# Designing a minibinder for a Pleomorphomonas Hpt domain

The target is an Hpt domain-containing protein from Pleomorphomonas.

Target sequence: MNDDERMNGSPIDLRHLAEQTFGNAELEAEVLRLFLKQSRDCLDRLSATPDAGIAHLLLGSARGIGARAVAEAASALESALLRGSDGGADLVRLREAVAAATAFVEARLGGRG

Starting binder sequence: SVEEVVEELIEAAEEAIEEGLEAEDEEELEEVIDDFIDEVNEIVLENPEEVMEEFGGGILILIAMVILLIKELYRKNQ

Co-folded model of the target and the binder:
């Protein structure tokens, strides 16, 4: 990819996250750790049993930290499940979005800049 | 109702703070925190429209704020 400037967009909207955490680094770190726990738990539960409520919970968590791709995938999964679809393709996309957000969050929490 | 959800969230936070103050080590502290997270998640799951409409993604931030408070109080009581 020769125009990596649109790839400078982070999986997490850092401006949104800073606004939500009042610029407080300790709160930001705690929010990010919580997102890692929440997203893992939600994906484990969704893999065991399709559940629109769990997709909705992950959607809310993703919005909280500005994880736009995760929020979009969780919303798509929730919608599919509410319409009676099994949501399999939407779950694959959600896993991919969470993996990208997780990698970014782990790098940020590790202090690598 | 939104009012009932807010009251449940406040009660959950108050209980978690009290239990965190009584925690004798980090293992007990983490159990208090995990129980708090689970309780709030259940409130969200049982009230999805009310939570999304009133709080949006703010629930995650609120949970984290309570966790940080609990950890701060624990640290000061060492």
């Amino acid at each position: 990819m020769n125009d990596d400037e649109r790839m400078n967009g982070s999986p997490i909207d850092l401006r949104h996250l800073a606004e939500q955490t009042f610029g407080n680094a300790e709160l930001e770190a705690e929010v990010l750790r919580l997102f890692l726990k929440q997203s893992r738990d939600c994906l484990d539960r969704l893999s065991a049993t399709p559940d629109a409520g769990i997709a909705h919970l992950l959607l809310g968590s993703a919005r909280g930290i500005g994880a736009r791709a995760v929020a979009e995938a969780a919303s798509a999964l929730e919608s599919a499940l509410l319409r009676g679809s099994d949501g399999g393709a939407d779950l694959v996309r959600l896993r991919e979005a969470v993996a990208a957000a997780t990698a970014f969050v782990e790098a940020r929490l590790g202090g690598r800049g | 109702s939104v009012e009932e959800v807010v009251e449940e969230l406040i009660e959950a936070a108050e209980e978690a703070i009290e239990e965190g103050l009584e925690a004798e080590d980090e293992e007990e502290l983490e159990e208090v925190i995990d129980d708090f997270i689970d309780e709030v998640n259940e409130i969200v799951l049982e009230n999805p429209e009310e939570v999304m409409e009133e709080f949006g993604g703010g629930i995650l931030i609120l949970i984290a704020m309570v966790i940080l408070l609990i950890k701060e109080l624990y640290r000061k009581n060492q």

All structures and effects on binding described here are computed predictions, not measurements.

## Trial 1: Ile10Glu

Q: Ile10, in the binder's first helix, has no steady contact with the target. What does a charged glutamate do here?

A: Computed binding stays about the same. Glu10 is also away from the interface, which probably explains it. The starting design remains the current lead.

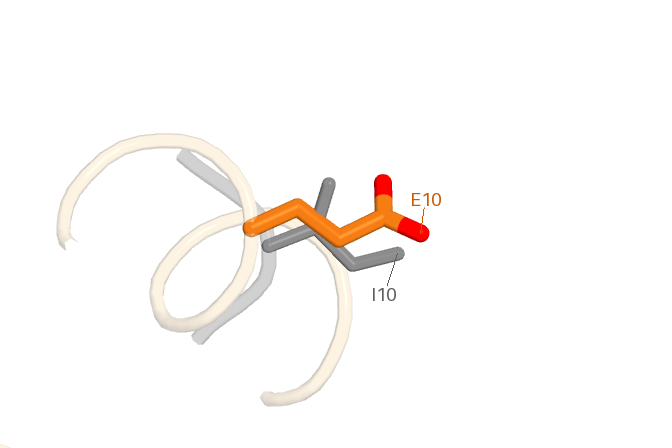
Ile10Glu, with the old side chain gray and the new one orange; target residues, blue in these close-ups, are too distant to appear. Throughout, dashed lines are the polar contacts of just the one model drawn; the text follows the consensus of the predictions, so the two can differ.

## Trial 2: Pro48Glu

Q: Pro48, in the binder's third helix, rests against target His56 and makes a backbone hydrogen bond to it. How does glutamate compare?

A: The calculation disfavors it. Glu48 still touches His56, but the hydrogen bond is gone and its charge lies near target Glu78. Both repulsion and the loss of proline's rigidity may contribute.

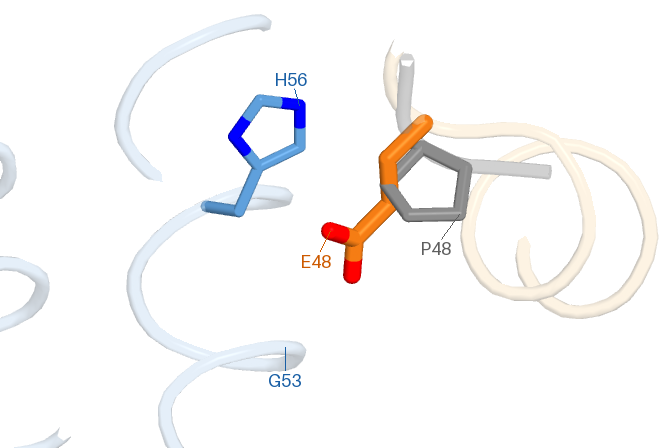
Pro48Glu with target Gly53 and His56.

## Trial 3: Ile61Glu

Q: In the binder's fourth helix, Ile61 lies against target Gln20 and Val31. What happens with glutamate?

A: Computed binding goes down. Glu61 has the same neighbors, but a carboxylate is probably a poor partner for nonpolar Val31. Binder Pro48 also loses its hydrogen bond to target His56.

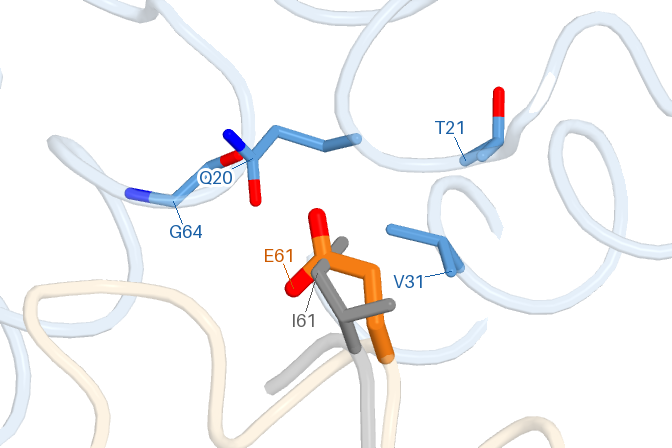
Ile61Glu with target Gln20, Thr21, Val31 and Gly64.

## Trial 4: Ala64Ile

Q: Binder Ala64, also in the fourth helix, meets target Glu30 and Val31. What follows from a larger nonpolar side chain?

A: The design is far less likely to bind, by the model. Ile64 additionally reaches target Leu27 and Leu34, while the binder's second helix changes partners: Ile37 leaves target Leu34, and Asn41 leaves target Gln38 and Leu57. The extra bulk seems to pry a close fit out of position.

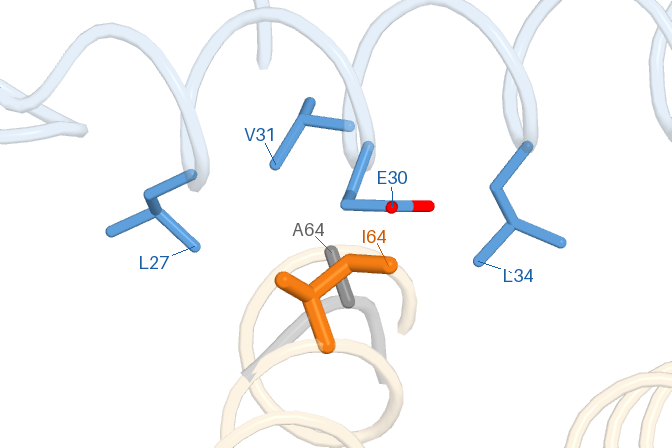
Ala64Ile with target Leu27, Glu30, Val31 and Leu34.

## Trial 5: Ile61Pro

Q: How does proline fare in place of binder Ile61, beside target Gln20 and Val31?

A: It is expected to reduce affinity. Pro61 keeps Val31 but loses Gln20, and a new backbone hydrogen bond between binder Gly57 and target Gly64 does not compensate. The compact ring probably fills this site less well.

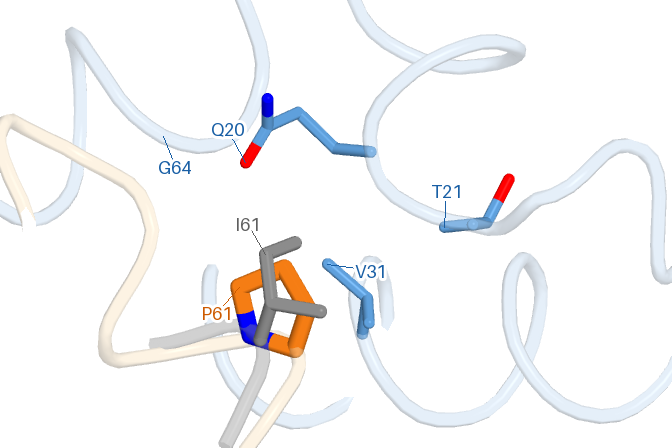
Ile61Pro with target Gln20, Thr21, Val31 and Gly64.

## Trial 6: Ile67Leu

Q: Ile67, in the binder's fourth helix, leans on target Glu30. Does switching to its isomer leucine matter?

A: The model sees little difference, so isoleucine stays. Leu67 makes the same contact, suggesting that the branch point is unimportant here.

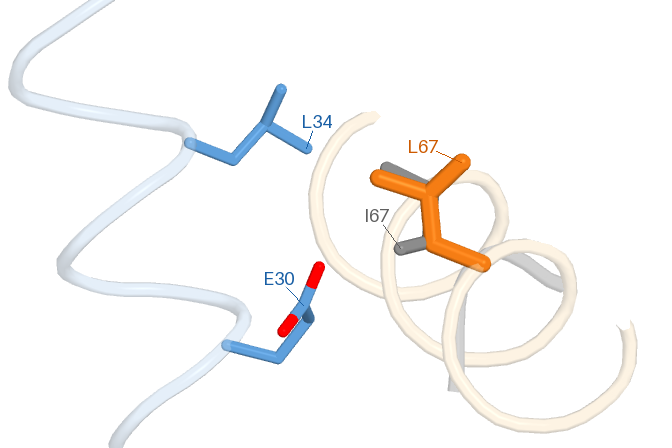
Ile67Leu with target Glu30 and Leu34.

## Trial 7: Leu45Met

Q: Leu45, in the binder's second helix, covers target Gly53 and Ile54. What does flexible methionine do?

A: Predicted affinity holds level, and leucine is retained. Met45 keeps both contacts and adds target Leu57, but either nonpolar chain appears adequate.

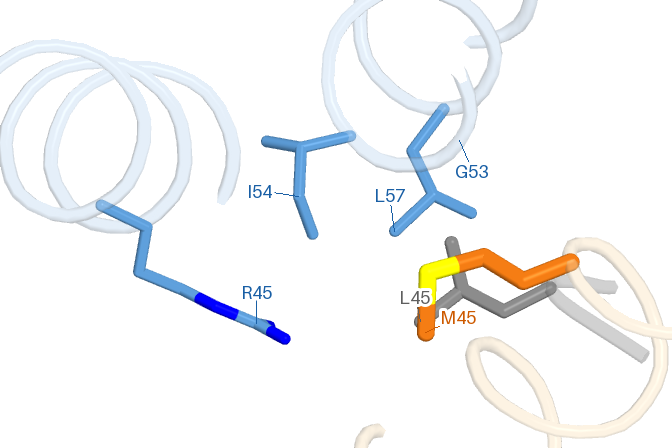
Leu45Met with target Arg45, Gly53, Ile54 and Leu57.

## Trial 8: Ile61Leu

Q: Leucine matches binder Ile61 in size and nonpolar character. How does it do at the site formed by target Gln20 and Val31?

A: It is disfavored by the calculation. Leu61 keeps Gln20 but trades Val31 for target Leu27. Together with the glutamate and proline results, this suggests the site selects for isoleucine's shape as well as its chemistry.

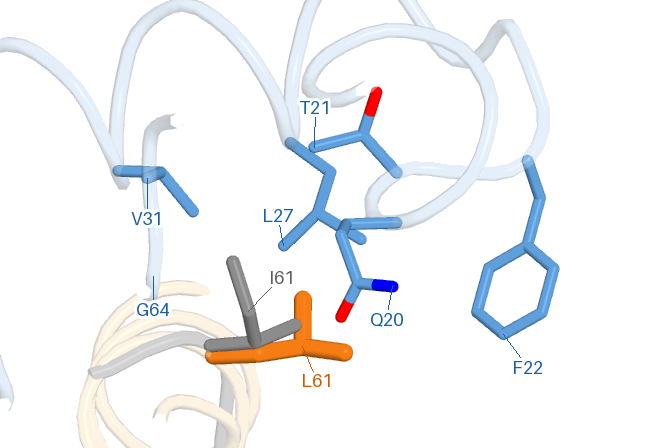
Ile61Leu with target Gln20, Thr21, Phe22, Leu27, Val31 and Gly64.

## Trial 9: Lys76Ala

Q: Lys76, near the end of the binder's fourth helix, has no consistent target partner. What comes of trimming it to alanine?

A: Computed binding hardly moves, and the replacement is set aside. Ala76 has no partner either, so the interface presumably loses nothing.

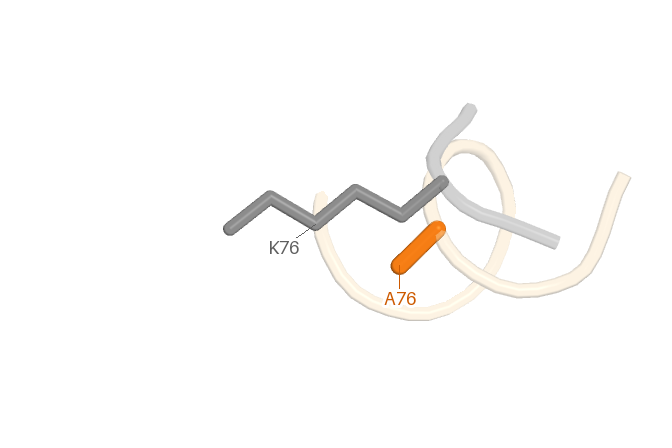
Lys76Ala, with no target residue near enough to draw.

## Trial 10: Met65Ile

Q: Met65, in the binder's fourth helix, touches target Leu27. How does the stiffer isoleucine compare?

A: The calculation is indifferent, so methionine remains. Ile65 also touches Leu27, which seems to accept either nonpolar shape.

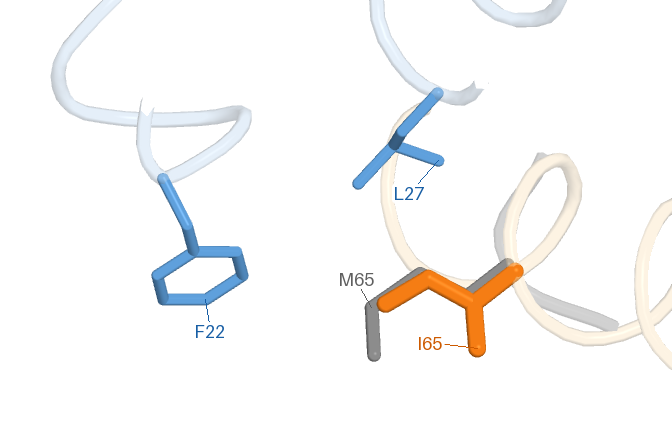
Met65Ile with target Phe22 and Leu27.

## Trial 11: Glu19Ala

Q: Glu19, in the binder's first helix, makes no lasting target contact. What is the effect of removing its charge with alanine?

A: Expected affinity is essentially unchanged, probably because Ala19 likewise sits outside the interface. The starting design is still the current lead.

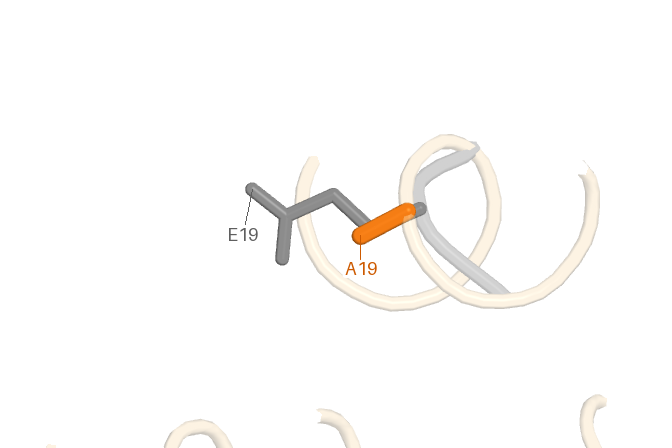
Glu19Ala, with no target residue in range.

## Trial 12: Ala64Val

Q: Valine is a smaller step up from binder Ala64 than isoleucine. How does it fare against target Glu30 and Val31?

A: Computed binding falls, though less steeply than with isoleucine. Val64 adds target Leu27 and Leu34, but further along the helix binder Ile67 loses target Glu30 and binder Leu68 loses target Glu26. The penalty grows with size, suggesting that alanine lets the helices sit close.

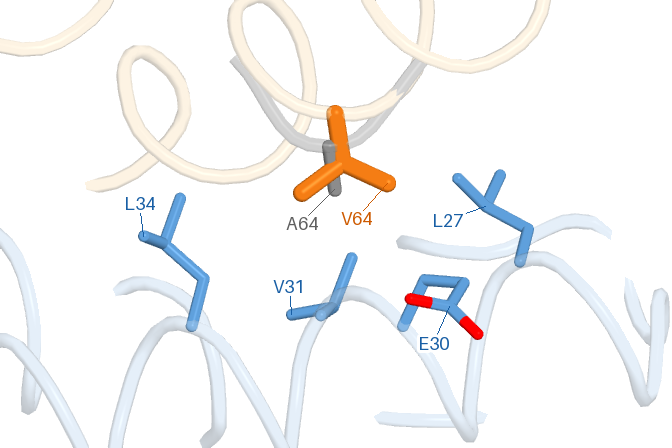
Ala64Val with target Leu27, Glu30, Val31 and Leu34.

## Trial 13: Met52Ala

Q: Met52, in the binder's third helix, lies across target His56 and Leu59. What happens when it shrinks to alanine?

A: The design is more likely to bind, by the model, and becomes the current lead. Ala52 keeps only His56, and the second helix resettles. Binder Asp38 gains a salt bridge to target Lys37. Binder Asn41 leaves target Gln38 and Leu57 to touch Lys37 and hydrogen-bond with target Asp41.

Removing bulk may let the binder seat better. The new polar pairs are unlikely to be the whole explanation, since they also appear with the disfavored Ala64Ile.

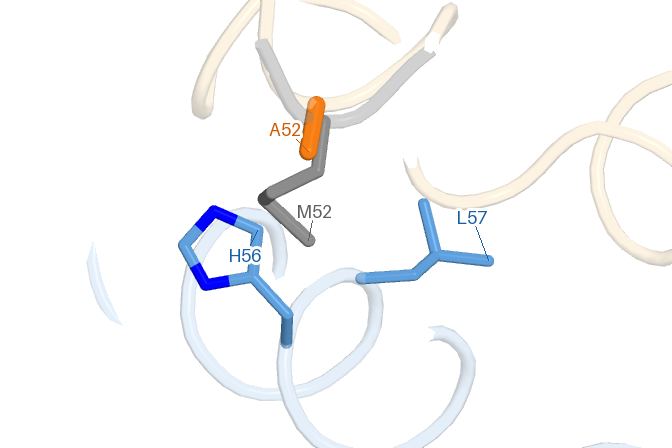
Met52Ala with target His56 and Leu57, the old binder overlaid on the new pose.

## Trial 14: Asp38Glu

Q: In the current lead, Asp38 of the binder's second helix forms a salt bridge with target Lys37. What does the same charge do on a longer side chain?

A: It is expected to reduce affinity sharply. Glu38 finds no steady partner, and binder Asn41 slips from target Lys37 and Asp41 back to Gln38 and Leu57. This polar network apparently depends on aspartate's shorter reach.

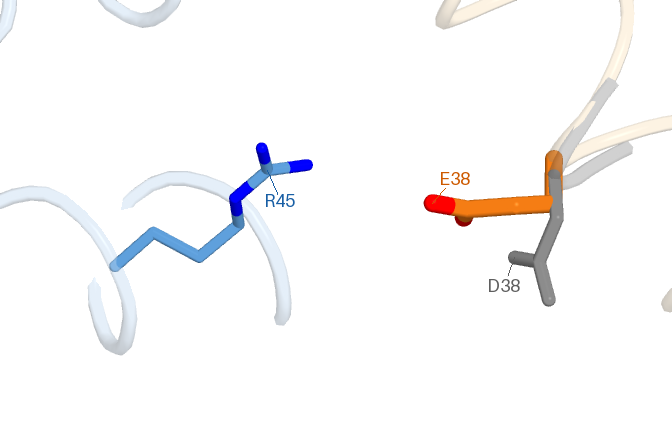
Asp38Glu with target Arg45, the old binder overlaid on the new pose.

## Trial 15: Pro48Phe

Q: Binder Pro48 now nestles against target Gly53, Ile54 and Leu57. How does an aromatic ring compare?

A: Computed binding drops a long way. Phe48 keeps Gly53 and Ile54 but exchanges Leu57 for charged target Asp51. As with glutamate, a larger residue seems unable to reproduce proline's compact fit and backbone constraint.

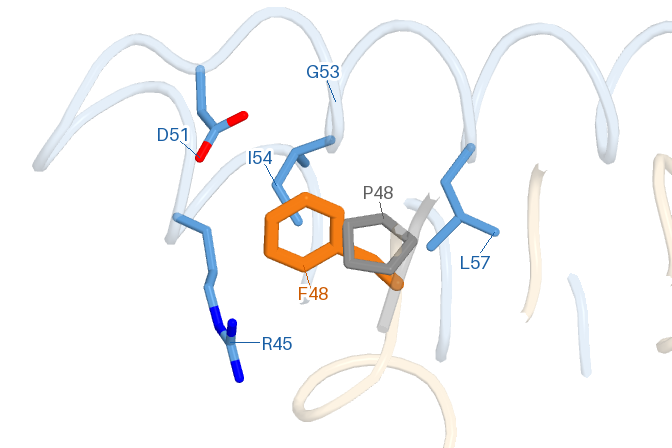
Pro48Phe with target Arg45, Asp51, Gly53, Ile54 and Leu57.

## Trial 16: Val51Leu

Q: Val51, in the binder's third helix, contacts target Leu57. What does leucine's extra carbon do?

A: The calculation strongly disfavors it. Leu51 holds no steady target contact, and binder Asn41 loses target Lys37, although binder Gly57 gains a backbone hydrogen bond to target Gly60. The longer side chain probably cannot settle where valine does.

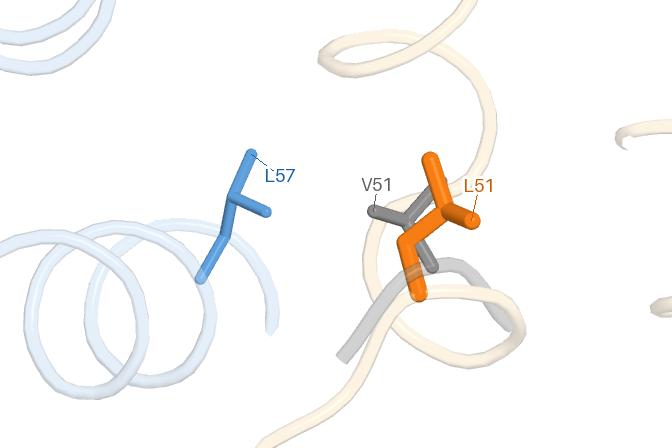
Val51Leu with target Leu57.

## Trial 17: Gly56Asp

Q: Gly56, in the loop before the binder's fourth helix, only grazes target Gly60. What follows from adding aspartate's side chain?

A: The binder is less likely to bind, by the model. Asp56 forms a salt bridge with target Arg63, but binder Asp38 and Asn41 lose their links to target Lys37 and Asp41. The loop may need glycine's flexibility to keep the binder in its favored position.

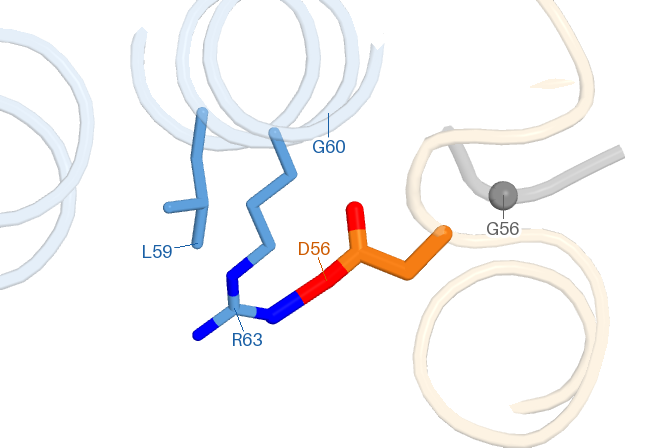
Gly56Asp with target Leu59, Gly60 and Arg63.

## Trial 18: Leu60Tyr

Q: Leu60, early in the binder's fourth helix, sits among target Leu34, Phe35 and Ser61. How does tyrosine, a ring with a hydroxyl, fare there?

A: Predicted affinity falls steeply. Tyr60 hydrogen-bonds to Ser61 and touches target Gln38, but gives up Leu34 and Phe35. That polar bond is probably poor compensation for the lost hydrophobic packing.

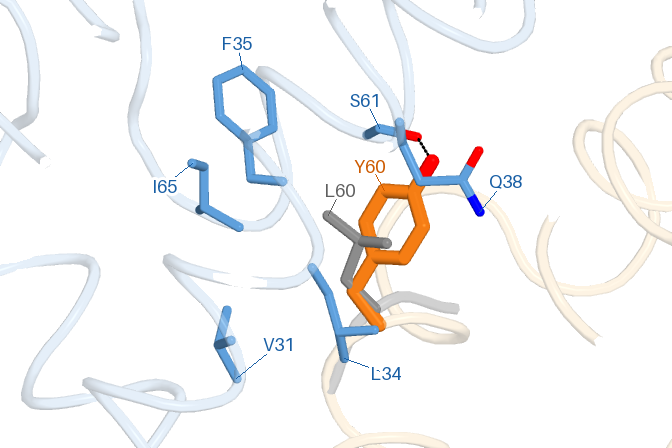
Leu60Tyr with target Val31, Leu34, Phe35, Gln38, Ser61 and Ile65.

## Trial 19: Ile37Ala

Q: Ile37, in the binder's second helix, presses on target Leu34 and Lys37. What happens with alanine?

A: The replacement is expected to enhance affinity and is carried forward. Ala37 keeps only Lys37, while binder Leu45 gains target Cys42 and Leu57. A smaller residue plausibly lets the far end of this helix lie closer to the target.

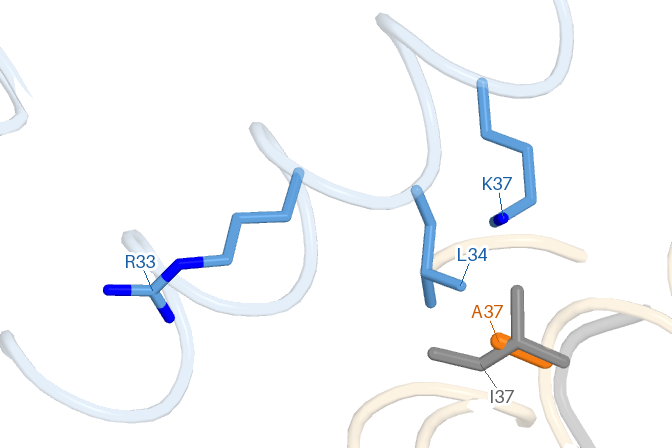
Ile37Ala with target Arg33, Leu34 and Lys37.

## The final design

The best design combines Met52Ala and Ile37Ala. The calculation favors it over the start and models its interface with confidence.

Final binder sequence: SVEEVVEELIEAAEEAIEEGLEAEDEEELEEVIDDFADEVNEIVLENPEEVAEEFGGGILILIAMVILLIKELYRKNQ

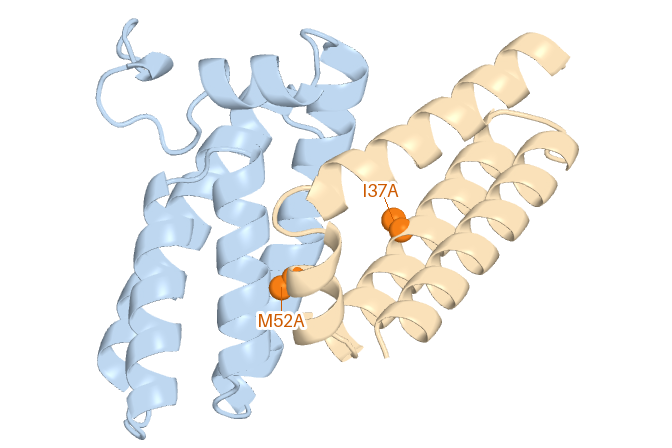
The final complex, with the target pale blue, the binder pale orange and the side chains at the replaced positions 37 and 52 as orange spheres.

## What the predictions favor for this target

The predictions favor a closely fitted, largely nonpolar face on the binder's fourth helix. It needs leucine at 60 against target Leu34 and Phe35, isoleucine at 61 against target Gln20 and Val31, and small alanine at 64. Positions 65 and 67 tolerate the similar nonpolar residues tried. Binder Lys71 and Arg75 form salt bridges with target Glu30 and Glu26, respectively, though neither is tested by replacement.

A second patch, around target Ile54 and Leu57, is met by binder Leu45, Pro48 and Val51. Proline and valine are preferred over their larger substitutes, while methionine at 45 is neutral in the starting design. Nearby, binder Asp38 and Asn41 pair with target Lys37 and Asp41. Alanine is favored at binder positions 37 and 52, and glycine at 56.

The calculations argue against added bulk at binder positions 48, 51, 60 and 64, negative charge at 48, 56 and 61, and a longer acid at 38. A new contact is no guarantee of better predicted binding: here the gains come from smaller side chains, which appear to let the rest of the interface settle.